# Side-chain swaps in a minibinder against RimM

The target was ribosome maturation factor RimM from a Bacteroidales bacterium.

Target sequence: MRILKSYGTQGGVIVSTAYAPEDIKTSEPVFIYFDELPVPFFIEEFKPKGTSKAFLKLEDIDSLEAADEIVGKDLFFGNENSDDDEKLSGLEIYDYATKKLVGTVIDYVDIPSNPCLDVLLPNNETILIPCHEDLIKKIDNKKGSIYIDIPKGLV

Starting binder sequence: NKSRRLFFIFSKVYKFFKRMGKKFYKSFYKIIMKASLLRLAKIDEKEIKGLSSKERKFVLKVKNMIKKILKKNQ

This is the structural model for those sequences.
Amino acid sequence: MRILKSYGTQGGVIVSTAYAPEDIKTSEPVFIYFDELPVPFFIEEFKPKGTSKAFLKLEDIDSLEAADEIVGKDLFFGNENSDDDEKLSGLEIYDYATKKLVGTVIDYVDIPSNPCLDVLLPNNETILIPCHEDLIKKIDNKKGSIYIDIPKGLV
Amino acid sequence: NKSRRLFFIFSKVYKFFKRMGKKFYKSFYKIIMKASLLRLAKIDEKEIKGLSSKERKFVLKVKNMIKKILKKNQ
Repeated sequence: MRILKSYGTQGGVIVSTAYAPEDIKTSEPVFIYFDELPVPFFIEEFKPKGTSKAFLKLEDIDSLEAADEIVGKDLFFGNENSDDDEKLSGLEIYDYATKKLVGTVIDYVDIPSNPCLDVLLPNNETILIPCHEDLIKKIDNKKGSIYIDIPKGLV
Repeated sequence: NKSRRLFFIFSKVYKFFKRMGKKFYKSFYKIIMKASLLRLAKIDEKEIKGLSSKERKFVLKVKNMIKKILKKNQ
């Protein structure tokens, strides 16, 4: 989703998007990069404007000046298909070293000092893959894919 | 102004954690926000000198919260 221009004087913007209003979850954050940092925002209002554009109001973007600062930026989602709290479920895991698909996330296991993803393999077996932030090399939110530096010999 | 932008980012990150609560740990958000959390955890008091005393206290409170979040995932 891309911010095309400011709209009004109260912080609204026009975005290019294919999302319908029912696909937008206002309880979930969206992200915009500021100084190469992903910064979370919550959507206050989203209204279609024709077939490929929408009006968007973000929390804390409340003036024309603030809206103008975000024109031309991309806006991306962190949890596109979360039904409540299962965003990690259904994500595809790739080995960063080989670029090959390993499997699909079925759960997050918060082991103290060793957080892991419970991953379903193509053979229907499951394995735990460590997911410390240092091991996660790339995230593709649009495809629902994560590239992890998987410990040698684990897969 | 760099101090004002840092305050804005800290405010956005704080609001995110307040609203997400336990969902932060059950979702992938900590990984998505990794760069922001690492940068904010390392801010120097010199970078926030342009803020009021109240604003600096808030920023330092949020910085400490971020450090605890980062340590919990070690």

All complexes were modeled, and the binding outcomes drawn from them are predictions rather than measurements.

## 1. F8Q/F16W

In the starting binder, the first parent, helix 1 placed Phe8 against target Phe34 and Phe41, and Phe16 against target Pro29 and Pro40. F8Q/F16W was computed to be strongly unfavorable and was dropped. No reliable pose emerged. Glutamine may have suited the aromatic patch poorly, or tryptophan may have crowded the prolines.

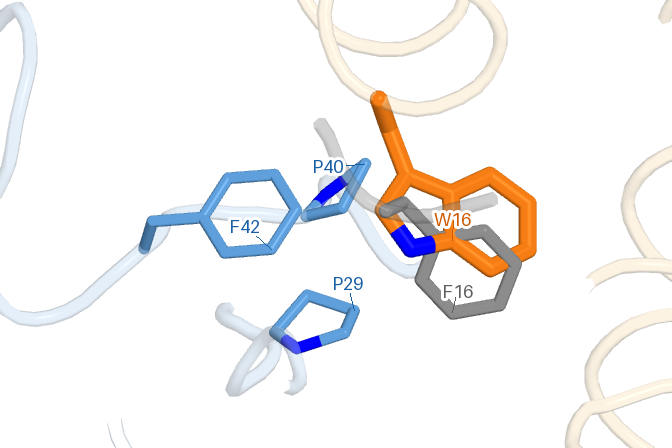
F16W near target Pro29, Pro40 and Phe42, with the old side chain gray, the new one orange and target residues blue. These views use one predicted model apiece and draw its polar contacts as dashes; the text follows the consensus of the predictions, so the two can differ.

## 2. R5K/R19L

R5K/R19L altered helix 1, where Arg5 formed a salt bridge with target Asp35, and Arg19 paired with target Glu59 while resting on Phe42. The predicted effect was strongly negative, and the parent stayed. The variant could not be placed confidently. Leucine cannot form a salt bridge and lysine may replace arginine imperfectly, so either could have contributed.

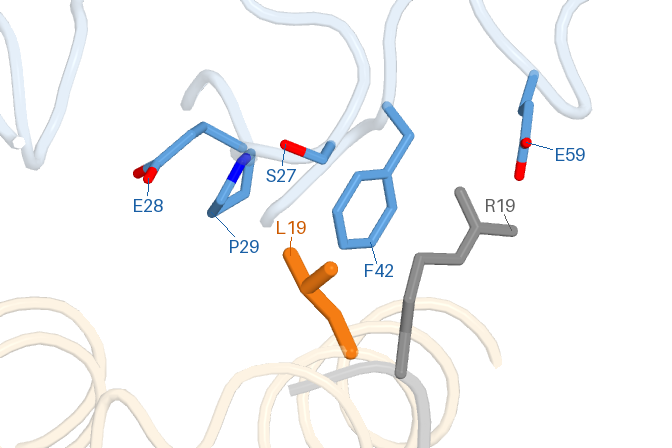
R19L overlaid on the parent's pose, near target Phe42 and Glu59.

## 3. R5V/Q74V

R5V/Q74V replaced Arg5, the partner of target Asp35, and the binder's terminal Gln74, which had no lasting contact. The pair was expected to reduce affinity greatly and was discarded. Modeling gave no dependable pose, although losing the charge beside Asp35 was a plausible cause.

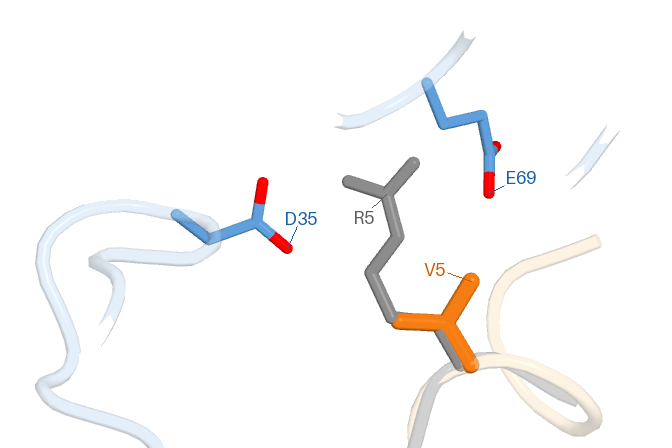
R5V overlaid on the parent's pose, near target Asp35 and Glu69.

## 4. F16V/Y29Q/Q74M

F16V/Y29Q/Q74M changed Phe16, which covered target Pro29 and Pro40, the free Gln74, and Tyr29 on helix 2. That tyrosine hydrogen-bonded to target Glu28 and touched Pro29, Phe31, Gly78 and Asn79. Computed to be unfavorable, the design was not kept. Its pose was uncertain, but removing the aromatic rings probably left the nonpolar surface around target Pro29 poorly covered.

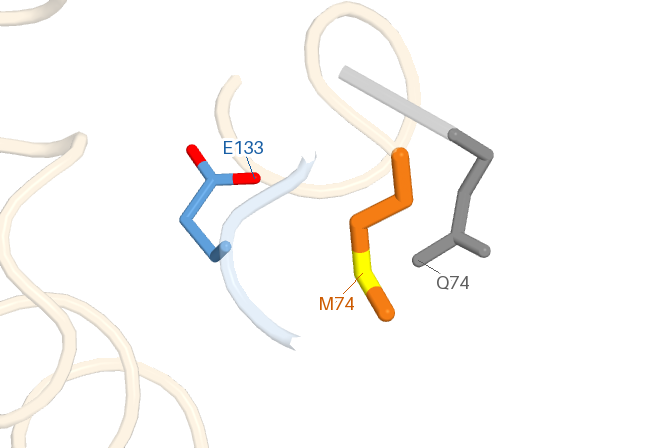
Q74M overlaid on the parent's pose, near target Glu133.

## 5. F28K/I31N

F28K/I31N made two helix 2 positions polar: Phe28 had contacted target Leu88 and Ile146, and Ile31 target Ile136. The predicted effect was positive, and this design became the parent. In a shifted pose, Lys28 grazed target Gly78 and Asn79, Asn31 had no stable partner, and binder Met20 left target Phe42. These contacts did not explain the gain, though a positive charge may have suited the acidic target.

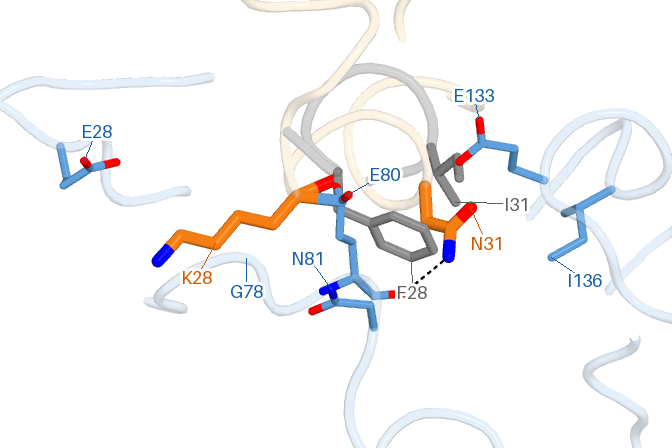
F28K/I31N near target Glu28, Gly78 and Ile136, with the old binder overlaid on the new pose.

## 6. R19V/N31K/M33V

R19V/N31K/M33V replaced Arg19, beside target Phe42 and Glu59, the unengaged Asn31, and Met33, which lay on target Phe31 and Pro40. The swaps were expected to reduce affinity, so the parent stood. The binder adopted a different pose, with Val19 on target Leu37, Lys31 brushing target Asp60, and Val33 skimming target Val39, Pro40 and Asp60. The short valines perhaps could not maintain the earlier arrangement.

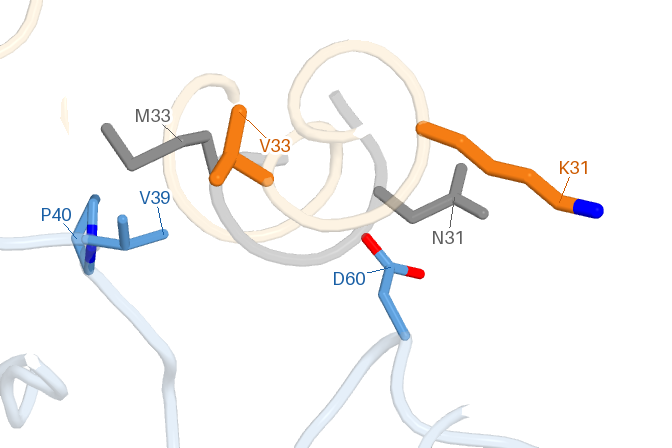
N31K/M33V near target Val39, Pro40 and Asp60, with the parent overlaid on the new pose.

## 7. R5Y/K30E

Before R5Y/K30E, binder Arg5 touched target Phe34 and paired with Asp35, while binder Lys30 had no regular partner. The design was computed to be unfavorable and was set aside. Tyr5 kept those neighbors and hydrogen-bonded to the Asp35 side chain and backbone. As the pose shifted, binder Lys28 paired with target Glu28, and binder Arg39 bonded to the Asp35 backbone. These additions may not have offset making the binder less positive against an acidic target.

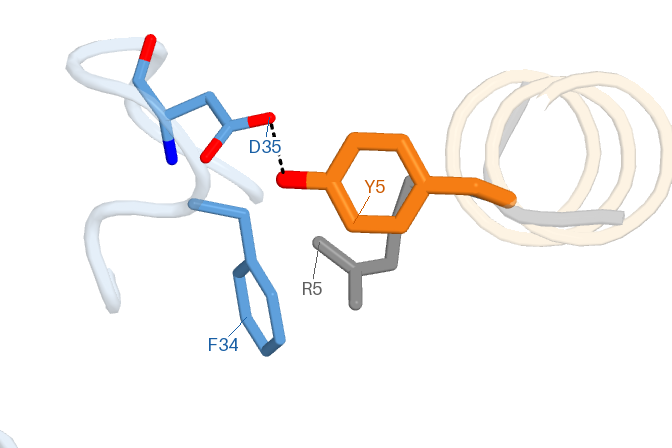
R5Y near target Phe34 and Asp35, with the parent overlaid on the new pose.

## 8. S27Y/S36T

S27Y/S36T changed two helix 2 serines: Ser27 lacked a persistent contact, and Ser36 hydrogen-bonded to the backbone of target Pro38. The pair was expected to enhance affinity and was carried forward. Thr36 preserved that bond, while Tyr27 bonded to the backbone of target Asp85 and lay against Leu91, Ile139 and Asn141. The pose moved, bringing binder Lys15 onto target Phe42 and binder Met20 onto target Pro29 and Phe42, although binder Tyr29 lost its bond to target Glu28. Either swap could have produced the gain.

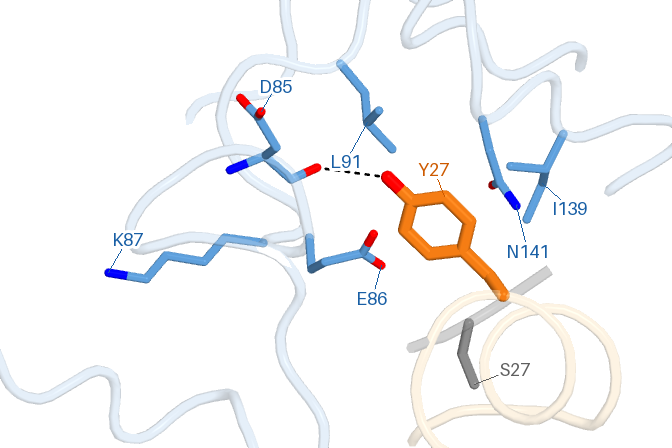
S27Y near target Asp85, Leu91, Ile139 and Asn141, with the old binder overlaid on the new pose.

## 9. K12Q/F24E/A35K

K12Q/F24E/A35K involved helices 1 and 2. Lys12 had touched target Val39 and Phe41 and paired with Asp60, Phe24 had rested on target Leu88, and Ala35 had scarcely reached target Leu37. The combination was computed to be favorable and became the parent.

Gln12 fitted against target Val39, Pro40, Phe41 and Asp60 and hydrogen-bonded to the Pro40 backbone. Lys35 formed a salt bridge and a backbone hydrogen bond with target Glu36 and lay along Leu37. Glu24 had no stable contact, and in the shifted pose binder Lys22 and Lys23 left target Glu133 and Ile136. The new polar bonds plausibly outweighed those losses, though no swap was tested alone.

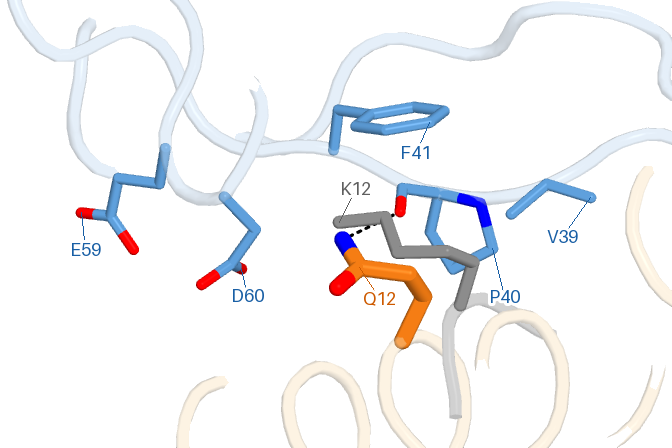
K12Q near target Val39, Pro40, Phe41 and Asp60.

## 10. R19W/Y27T/K28G

R19W/Y27T/K28G replaced Arg19 and Lys28, salt-bridged to target Glu59 and Glu28 respectively, and Tyr27, which by now had no consistent contact. The predicted effect was negative, and the parent remained. Trp19 bonded to the backbone of target Ser27 and touched Glu28, Pro29 and Phe42. Binder Thr27 stayed free, and Gly28 only grazed target Gly78. The shift also drew binder Met20 off target Pro29 and Phe42. The lost salt bridges probably cost more than the new contacts returned.

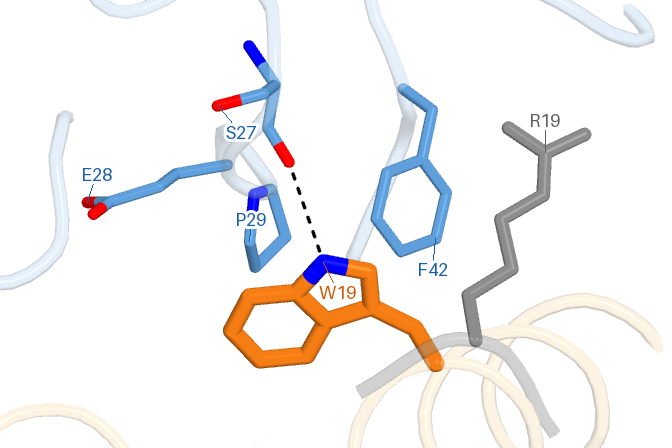
R19W near target Ser27, Glu28, Pro29 and Phe42, with the parent overlaid on the new pose.

## 11. Q12N/R19V

Q12N/R19V shortened Gln12, which spanned target Val39 to Phe41 and Asp60, and Arg19, which reached target Phe42 and Glu59. This was expected to reduce affinity sharply and was not adopted. In a shifted pose, Asn12 kept the Pro40 backbone bond but otherwise touched only Val39, and Val19 kept Phe42 without the salt bridge. Reach may have mattered at both positions, along with charge at 19.

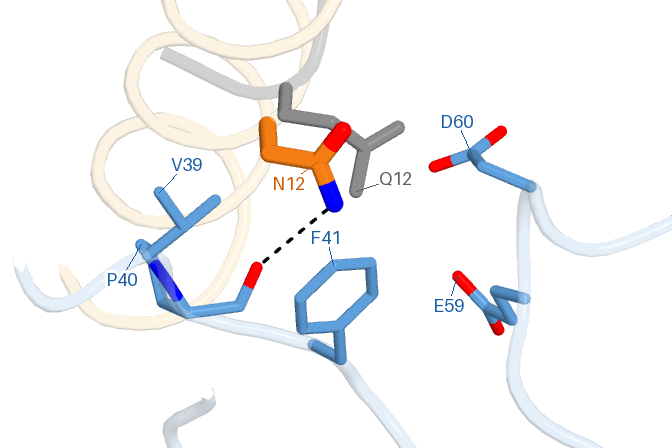
Q12N near target Val39, Pro40, Phe41 and Asp60.

## 12. I9Q/Y27F

I9Q/Y27F exchanged Ile9, which sat on target Val39, and the unengaged Tyr27. The design was computed to be highly unfavorable and was dropped. The binder shifted, placing Gln9 on target Phe42 and Phe27 on target Asp35, and separating binder Ile32 from target Gly78. A polar amide was probably a poor partner for the nonpolar Val39.

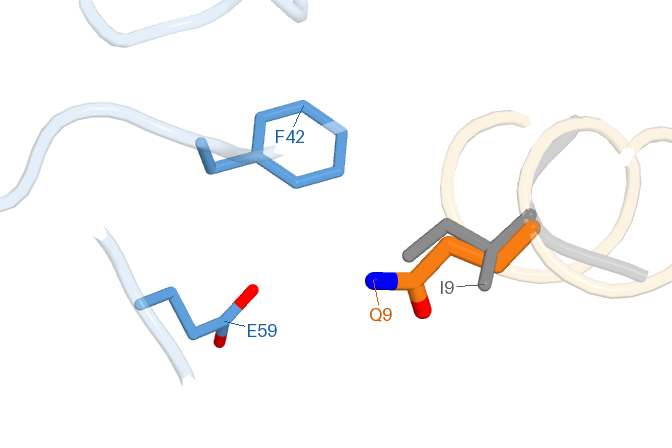
I9Q near target Phe42 and Glu59, with the parent overlaid on the new pose.

## 13. Q12L/Y29L/K35L

Q12L/Y29L/K35L replaced Gln12 and Lys35, bonded to target Pro40 and Glu36 respectively, and Tyr29, which covered target Pro29, Phe31 and Gly78. A large negative effect was predicted, leaving the parent in place. Leu12 touched target Phe34, Val39 and Phe41, binder Leu29 disengaged, and Leu35 met target Ile106. The shift also pulled binder Phe8 off target Phe41 and binder Ile9 off target Val39. Leucine side chains cannot supply the polar bonds that may have held the helices in register.

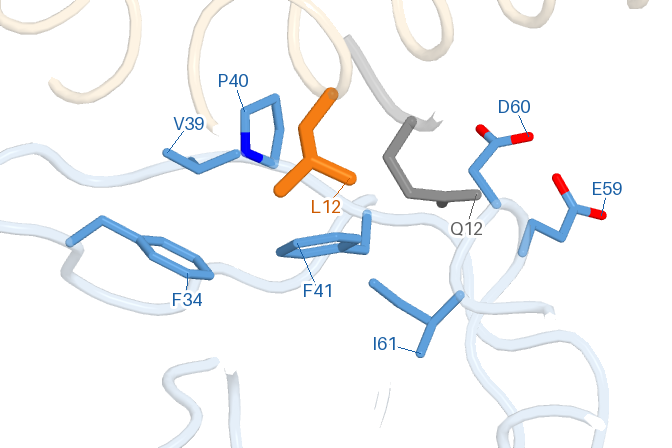
Q12L near target Phe34, Val39, Pro40 and Phe41.

## 14. M20Q/I32L

M20Q/I32L changed Met20, on target Pro29 and Phe42, and Ile32, on target Phe31, Pro38 and Gly78. The predicted effect was about neutral, and the parent was retained. Despite a shift, both positions kept their neighbors. Gln20 added a backbone hydrogen bond with target Ser27, and Leu32 also reached target Phe76. Similar side-chain size probably preserved the fit.

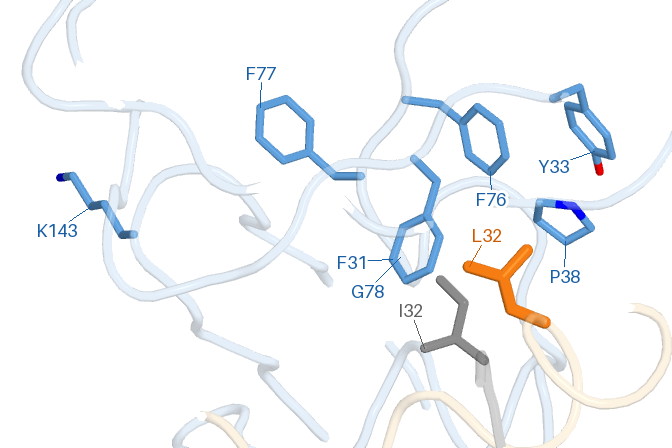
I32L near target Phe31, Pro38, Phe76 and Gly78.

## 15. K26M/M33L

K26M/M33L replaced Lys26, which had no lasting contact, and Met33, which touched target Phe31. Affinity was expected to stay essentially unchanged, and neither swap was kept. Met26 remained unengaged, while Leu33 touched target Phe31 and Pro40, apparently serving the same nonpolar role as methionine.

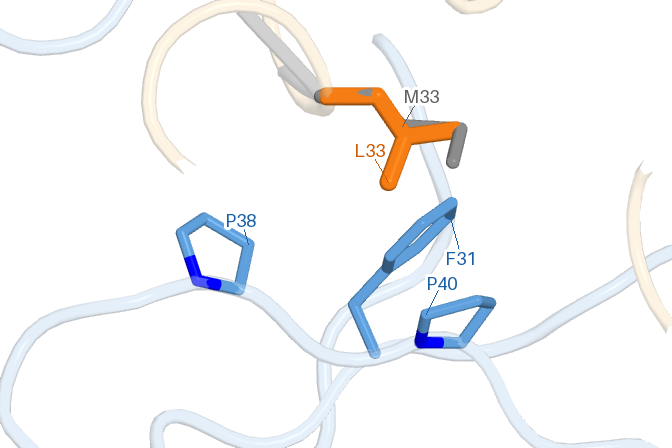
M33L near target Phe31, Pro38 and Pro40, with the parent overlaid on the new pose.

## 16. V13F/K15F

V13F/K15F replaced Val13, which just reached target Pro40, and Lys15, which lay on target Phe42 and paired with Glu59 and Asp60. The design was computed to be strongly unfavorable and was discarded. Phe13 contacted target Val39 and Pro40, and Phe15 met target Asp60 without salt bridges. In the shifted pose, binder Gln12 lost its Pro40 backbone bond and its Asp60 contact. Lost charge pairing, added bulk or both were likely responsible.

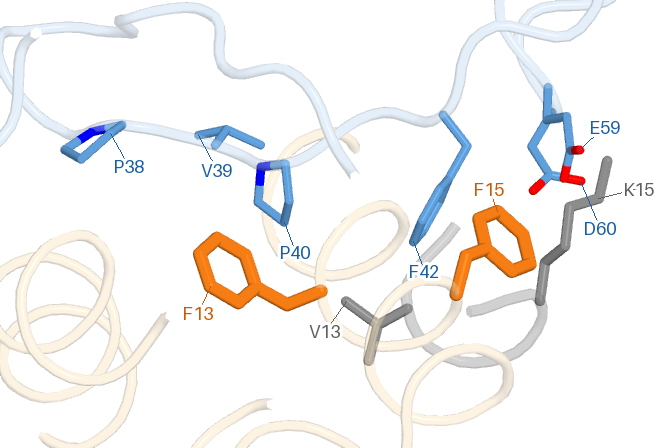
V13F/K15F near target Val39, Pro40, Phe42, Glu59 and Asp60.

## The resulting binder and the target's preferences

Design 9 was the best overall. It carried K12Q/F24E/S27Y/F28K/I31N/A35K/S36T, had a confidently modeled interface, and was computed to be far more favorable than the start.

Final binder sequence: NKSRRLFFIFSQVYKFFKRMGKKEYKYKYKNIMKKTLLRLAKIDEKEIKGLSSKERKFVLKVKNMIKKILKKNQ

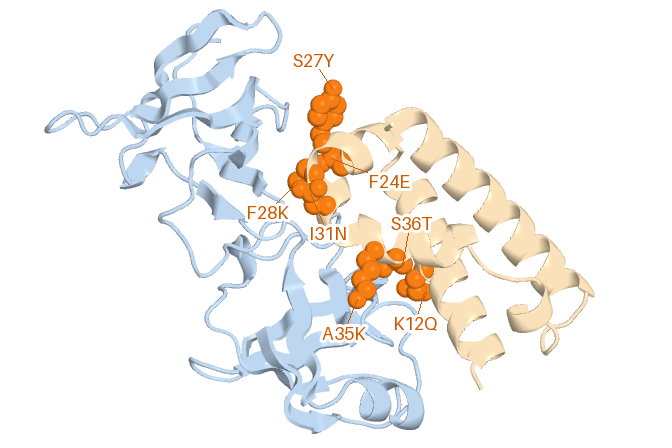
The final complex, with the target pale blue, the binder pale orange and side chains that differ from the start as orange spheres.

The predictions favored nonpolar cover for the target's aromatic and proline-rich surface, although every design combined swaps, so individual roles remain inferences. Binder Phe8 covered target Phe34 and Phe41, binder Ile9 met target Val39, and binder Phe16 and Tyr29 lay over target Pro29, Pro40 and Phe31. Leucine appeared acceptable at binder positions 32 and 33, as did glutamine at 20.

They also favored hydrogen bonds to the target backbone, from glutamine at position 12 to Pro40 and from a small hydroxyl residue at 36 to Pro38. Around these, long basic side chains met the target's acids: Arg5 with Asp35, Lys15 with Glu59 and Asp60, Arg19 with Glu59, Lys28 with Glu28, and Lys35 with Glu36.

The predictions disfavored designs that removed those charges, made position 8 or 9 polar, stripped the rings from 16 and 29, shortened Gln12 or made it nonpolar, or put bulky rings at 13 and 15.